# Designing a minibinder against an HxlR family regulator

The target was an HxlR family transcriptional regulator from Actinomycetes, possibly a single domain of it. Its site spanned helices, strands and loops, mixing arginines with hydrophobic side chains.

Target sequence: MHSPPTRNDEDRVRLSAVLEFVGRRWIGAILLGLGHGPTRFGEIQRQAPGLSARMLTVRLRELEAAGLVERAVEPTMPVTVRYRLTQQGEDLLRSLQGLADYGRRWGLPAG

Starting binder, 86 residues: MSRERVEEVHEAVEAAREGDTDAFRDAAEAVKELAEEARREGHDEFAERARDAEQIGRAEENVFAYDYLDDIIADLLELVEREEEQ

This is the structural model for those sequences.
Amino acid sequence: MHSPPTRNDEDRVRLSAVLEFVGRRWIGAILLGLGHGPTRFGEIQRQAPGLSARMLTVRLRELEAAGLVERAVEPTMPVTVRYRLTQQGEDLLRSLQGLADYGRRWGLPAG
Amino acid sequence: MSRERVEEVHEAVEAAREGDTDAFRDAAEAVKELAEEARREGHDEFAERARDAEQIGRAEENVFAYDYLDDIIADLLELVEREEEQ
Repeated sequence: MHSPPTRNDEDRVRLSAVLEFVGRRWIGAILLGLGHGPTRFGEIQRQAPGLSARMLTVRLRELEAAGLVERAVEPTMPVTVRYRLTQQGEDLLRSLQGLADYGRRWGLPAG
Repeated sequence: MSRERVEEVHEAVEAAREGDTDAFRDAAEAVKELAEEARREGHDEFAERARDAEQIGRAEENVFAYDYLDDIIADLLELVEREEEQ
């Protein structure tokens, strides 16, 4: 046993936590949909067929609590709420896009 | 359906943010009823919006649920504006 295991052990724990979170249904689809900029609630829902209004509120709350998504309120009449990625959310999306590229390169099922 | 009615419901939704769960449920029901009215007037896309409002009224009260109600109201105001330009 020649190497200290501390860094690898920490990275394994962090990676497991990230994979568990992004593996929750709809999380990836919502993040991908927000990659195009601030998005209204209904637009997010339309980008993820089968996502119910109730489930979207649950997932947005989880994403906001994780620091990945934030509300952007526009001073329209009535006020318009859009959801956008935080800097942390954009960083996570870039990593997920790398995994999607891996899937495309190796022919993983798309559906 | 009139602009005044949609604006009245919007004001009730915003007031409900400061209220209790009963106020939230009443606000969601009012939005559902507006969407149903739009559907009955020939705007079939609002059938889904009415179901959405119903689902939200049964869900946990939180800021995201209110955001959803406001999103539906914005669609209704857009409809009213289009019809006023005729």

Every structure and outcome here was computed, so nothing said about binding rests on experiment. Each mutant was made from and compared with the reference, the best design up to that point.

## Helix 4 and the neighboring helix 3

The first mutant combined I56->D and D71->N. Binder I56 had rested on target A53, while D71 had formed a salt bridge with target R40 and a hydrogen bond to the backbone of target G42. It was expected to be a much weaker binder and could not be docked reliably. Adding charge at a greasy contact and removing it beside an arginine could both have contributed.

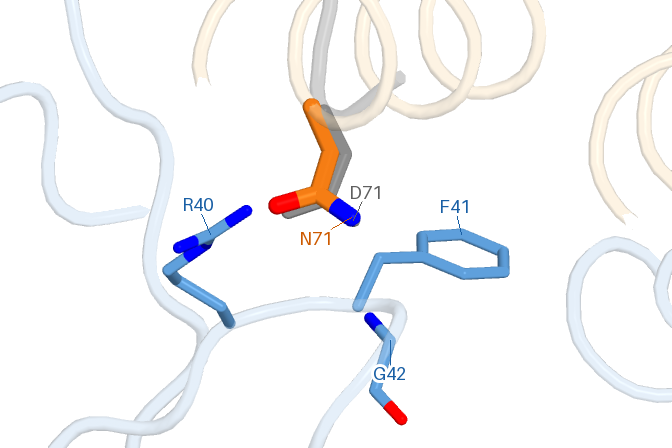
D71->N overlaid on the reference pose near target R40, F41 and G42, with the old side chain gray, the new one orange and target residues blue. Only one of the repeated predictions is pictured each time, with dashes for its possible hydrogen bonds; the text goes by what most predictions agree on, which may be fewer bonds.

Next came D52->E, A59->M and F64->P. Binder D52 and A59 had only grazed the target, whereas F64 lay against target T57, L60, R61, E64, R71 and Y83. The set was expected to hurt, and its placement was uncertain. Trading a large aromatic ring for proline was the likeliest cause, though it was not isolated.

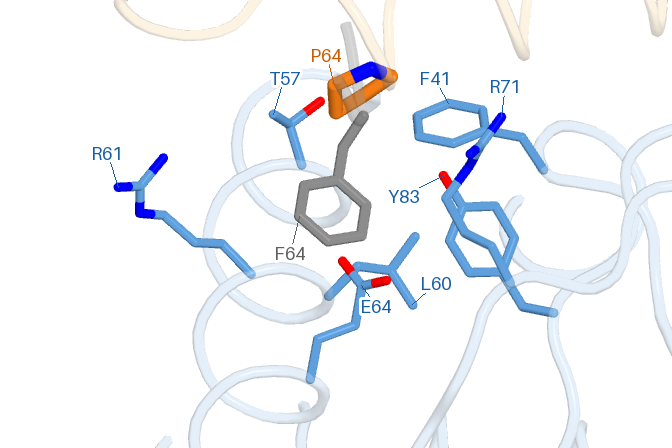
F64->P among target T57, L60, R61, E64, R71 and Y83.

R40->A changed a binder helix 2 residue with no lasting target contact, and Q55->E changed a helix 3 residue that brushed target R54. This mutant was expected to be a stronger binder and became the reference. E55 formed a salt bridge with target R54, a plausible source of the gain.

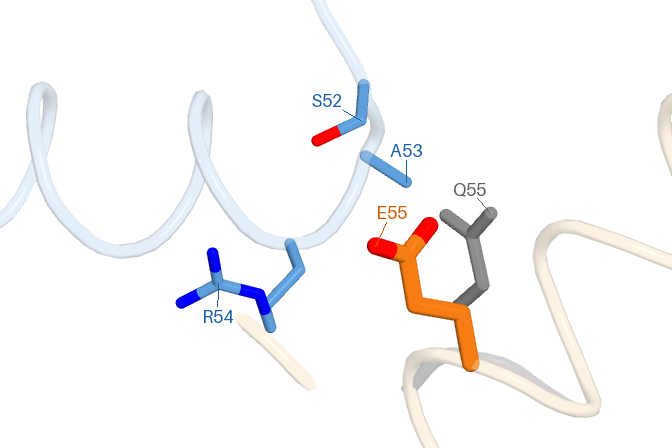
Q55->E beside target S52, A53 and R54.

D67->N and D75->P both removed helix 4 acids. Binder D67 had paired with target R71 and hydrogen-bonded to Y83, and D75 had paired with target R40. The substitutions were expected to hurt badly, and no dependable pose emerged. Both charges were gone, and proline may also have distorted the helix.

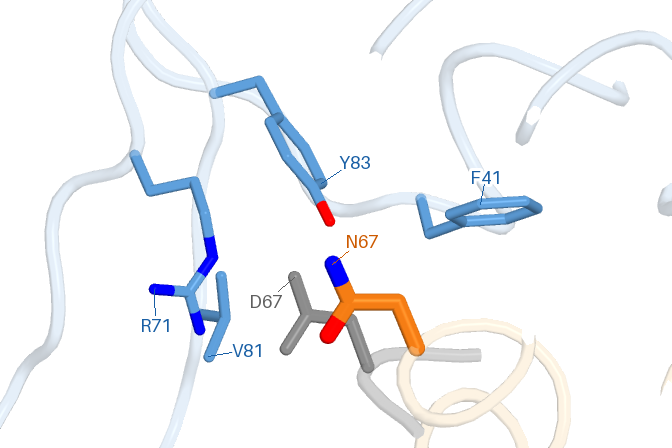
D67->N overlaid on the reference pose near target R71, V81 and Y83.

## The edges of the site and the R40 loop

H10->N altered a helix 1 residue resting on target P78, while E55->D shortened the acid paired with target R54. The pair was expected to help and was carried forward. Binder N10 touched both target M77 and P78, and binder I73 also reached P78. D55 lost the salt bridge, so that pairing was apparently dispensable.

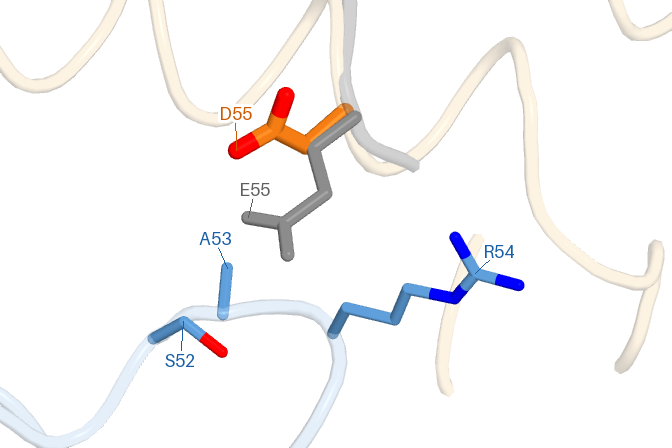
E55->D near target S52, A53 and R54.

E48->R replaced a residue that skimmed target Q45, and D71->E lengthened the acid beside target R40. Expected to be a stronger binder, this mutant became the reference. Binder R48 made no lasting contact, but E71 kept the salt bridge and hydrogen-bonded to the backbone of both target F41 and G42. Its extra reach probably let the carboxylate accept hydrogen bonds from backbone NH groups more comfortably.

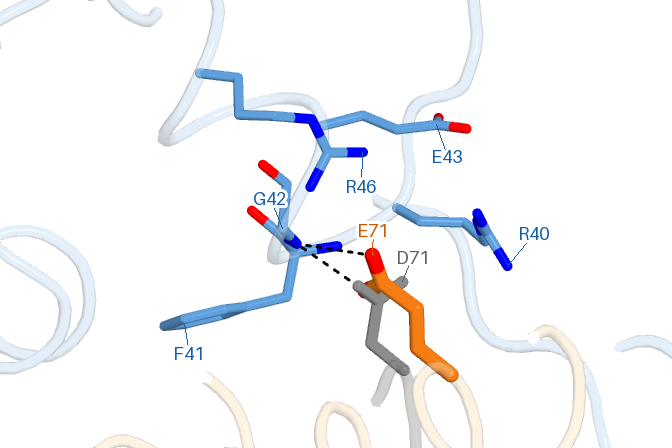
D71->E beside target R40, F41, G42, E43 and R46.

Then came E14->I, D55->E and N62->S. Binder E14 had grazed target V79, D55 had a backbone hydrogen bond with target R54, and N62 had no persistent partner. These were expected to help, and all three were kept. I14 and E55 made only glancing contacts, while binder D70 settled on target P78. The contacts did not clearly explain the gain.

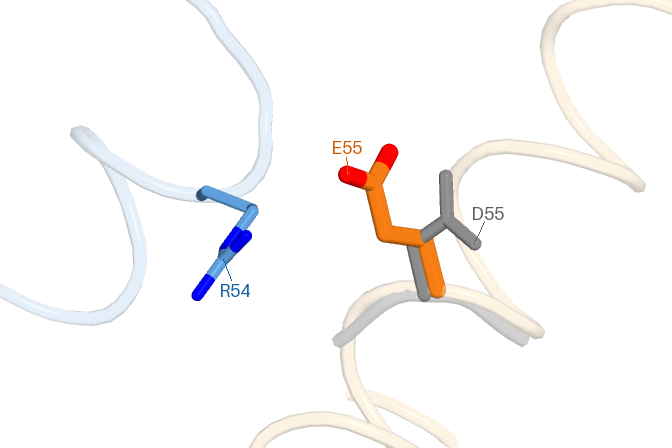
D55->E next to target R54.

S62->A changed a loop residue without a target partner, and L77->A trimmed a helix 4 leucine that lightly touched target M77 and P78. The mutant was expected to be a far weaker binder. Neither alanine engaged the target, and binder D70 lost its contact with P78. The leucine may have supported the binder's own helix packing, since such small contact changes hardly explained the drop.

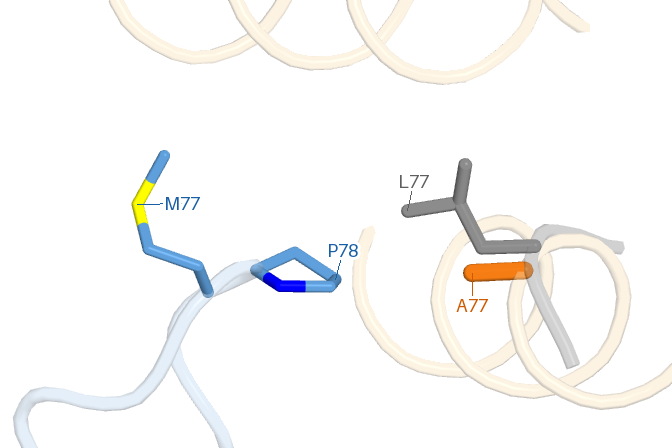
L77->A near target M77 and P78.

E61->D shortened a loop acid that grazed target R61, and D75->Q neutralized a partner of target R40. Together they were expected to hurt severely. Neither new residue held a contact, and binder I56 slipped off target F41 and T57. The missing salt bridge at binder position 75 was the likeliest explanation.

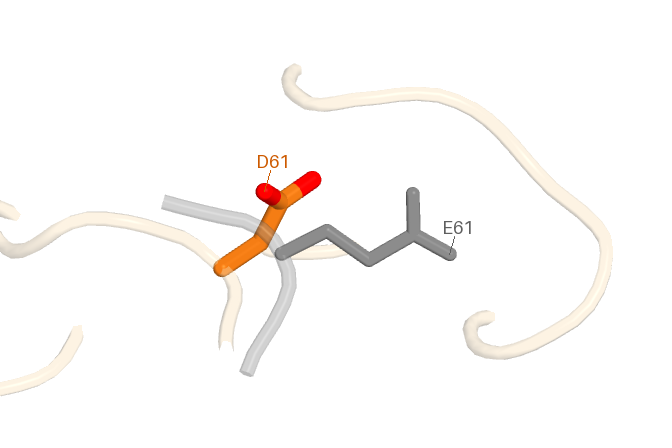
E61->D, with no target residue close enough to be drawn.

## Around target A53 and the arginines

D52->S and I56->L altered helix 3, where both old residues sat on target A53 and I56 also met target F41 and T57. The expectation was a weaker binder. L56 kept those contacts and added target R54, but S52 made only faint contact, and binder E71 lost its salt bridge to target R40. A small shift in the pose may have been responsible.

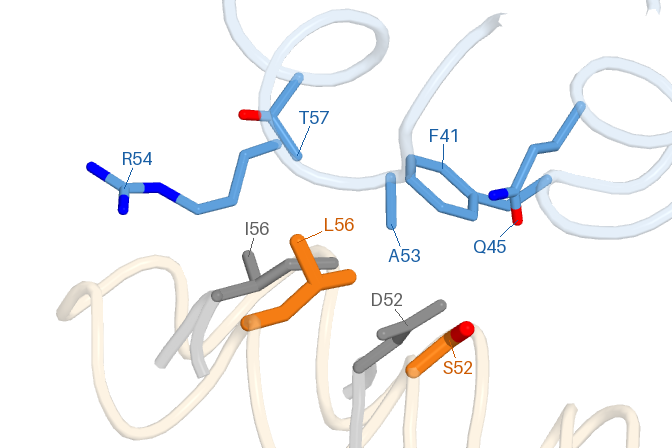
I56->L and D52->S near target F41, Q45, A53, R54 and T57.

R49->Y, D67->E and E71->D came together. Binder R49 had sat near the like charges of target R40 and R46, E71 had paired with both, and D67 had bridged to target R71. This mutant was expected to be a much weaker binder, with no trustworthy pose. Any relief from repulsion was perhaps outweighed by resizing both acids. Aspartate at 71 had docked in earlier designs, so it was unlikely to be the whole explanation.

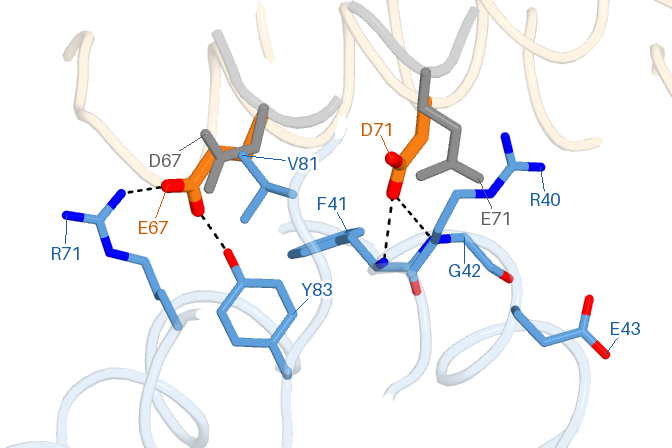
E71->D and D67->E near target R40, F41, G42, R71, V81 and Y83.

E60->T replaced a loop residue that brushed target R61, while D67->G removed the side chain contacting target R71, V81 and Y83. The pair was expected to hurt greatly, and the model could not place the binder with confidence. Glycine offered no charge and tends to loosen helices, making it the main suspect.

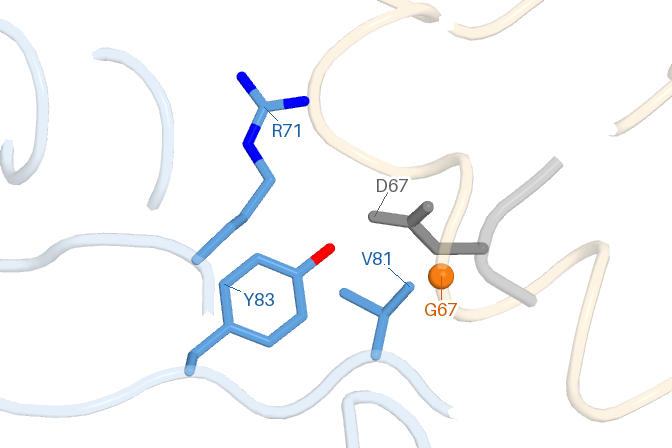
D67->G facing target R71, V81 and Y83.

## The binder's loop and the face around target F41

E60->A and E61->Y replaced two loop acids that had lightly touched target R61. The result was expected to be a weaker binder. Neither replacement held a contact, and binder I56 and F64 both lost target F41. The acids may have provided a loose attraction to the arginine or helped shape the loop.

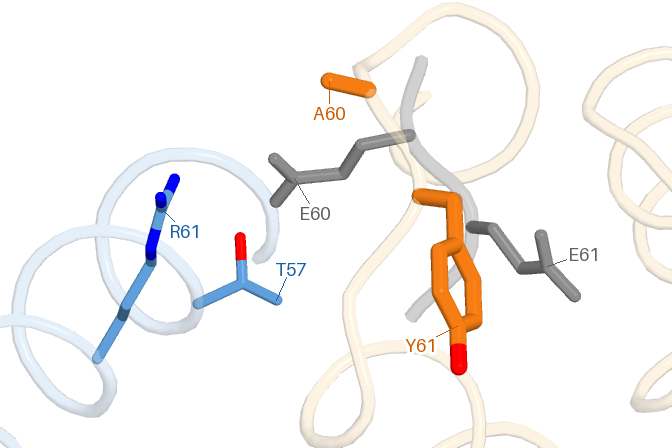
E61->Y and E60->A near target T57 and R61.

R48->Q changed a residue at the fringe of target Q45, and E71->Q neutralized the acid engaging target R40, R46 and the F41 and G42 backbone. These substitutions were expected to hurt badly and gave no reliable pose. Glutamine kept glutamate's length, suggesting that charge mattered, as the earlier asparagine mutant had also hinted.

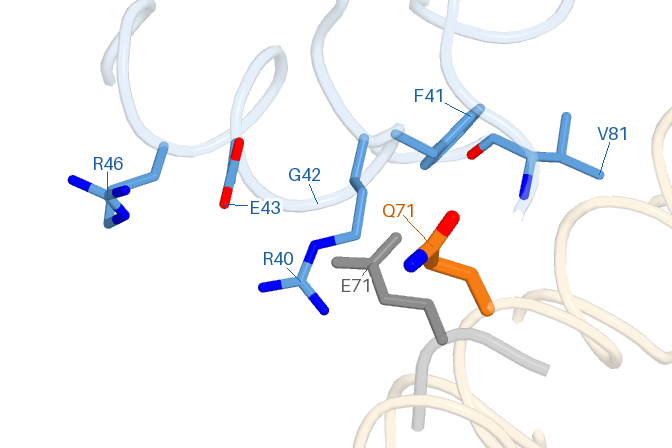
E71->Q beside target R40, F41, G42 and R46.

Another mutant carried Y68->H, E71->D and L77->G. Binder Y68 had covered target F41 and G42, E71 had gripped the target's R40 region, and L77 had skimmed target M77 and P78. It was expected to be a far weaker binder, and its docking was uncertain. A smaller ring, a shorter acid and a helical glycine could each have contributed.

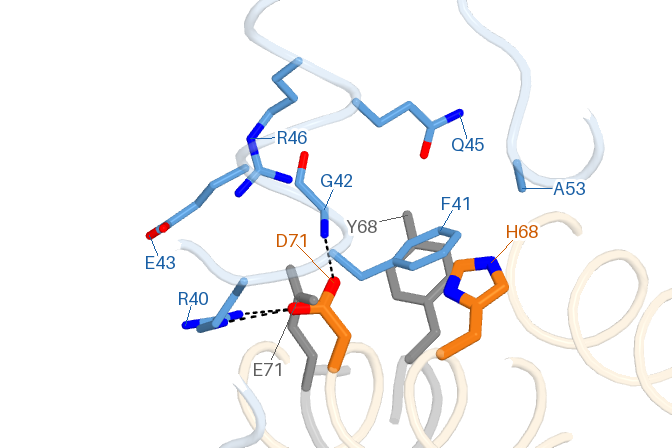
E71->D and Y68->H near target R40, F41, G42, Q45 and A53.

A23->L enlarged a helix 2 residue with no target partner, and I56->L reshaped the side chain on target F41, A53 and T57. This pair was expected to help and became the reference. Binder L56 retained only target A53, while E55 gained hydrogen bonds to target S52 and the A53 backbone. L23 might have improved the binder's own packing. Since L56 had also appeared in the less favorable D52->S mutant, its effect could not be separated from its companions.

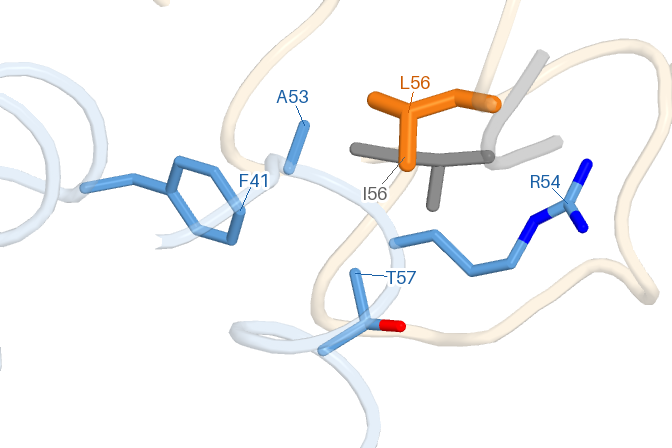
I56->L near target F41, A53, R54 and T57.

## What the target wants from a binder

That last mutant was the best overall, with a confidently modelled interface, and was expected to be a much stronger binder than the start.

Final sequence: MSRERVEEVNEAVIAAREGDTDLFRDAAEAVKELAEEARAEGHDEFARRARDAEELGRAEESVFAYDYLDEIIADLLELVEREEEQ

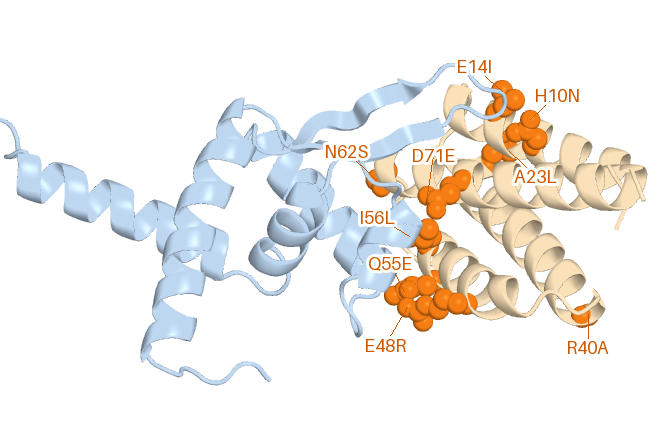
The whole final complex, with the target pale blue, the binder pale orange and side chains that differ from the start as orange spheres.

The predictions favored a helix 4 that combined aromatic rings with acids. Binder F64 covered the patch around target L60 and Y83, and Y68 lay on target F41 and G42. Binder D67 served target R71 and Y83, while E71 and D75 served target R40, with E71 also reaching the adjoining backbone.

On helix 3, the predictions favored a hydrophobic residue at binder position 56 against target A53, flanked by D52 and a short or long acid at 55. They also favored keeping the loop acids at binder 60 and 61 and the leucine at 77.

The changes to avoid were neutralizing the acids at binder 67, 71 and 75, shrinking the aromatics, and putting proline or glycine into helix 4. Because every mutant carried several substitutions, these preferences remained inferences from combinations.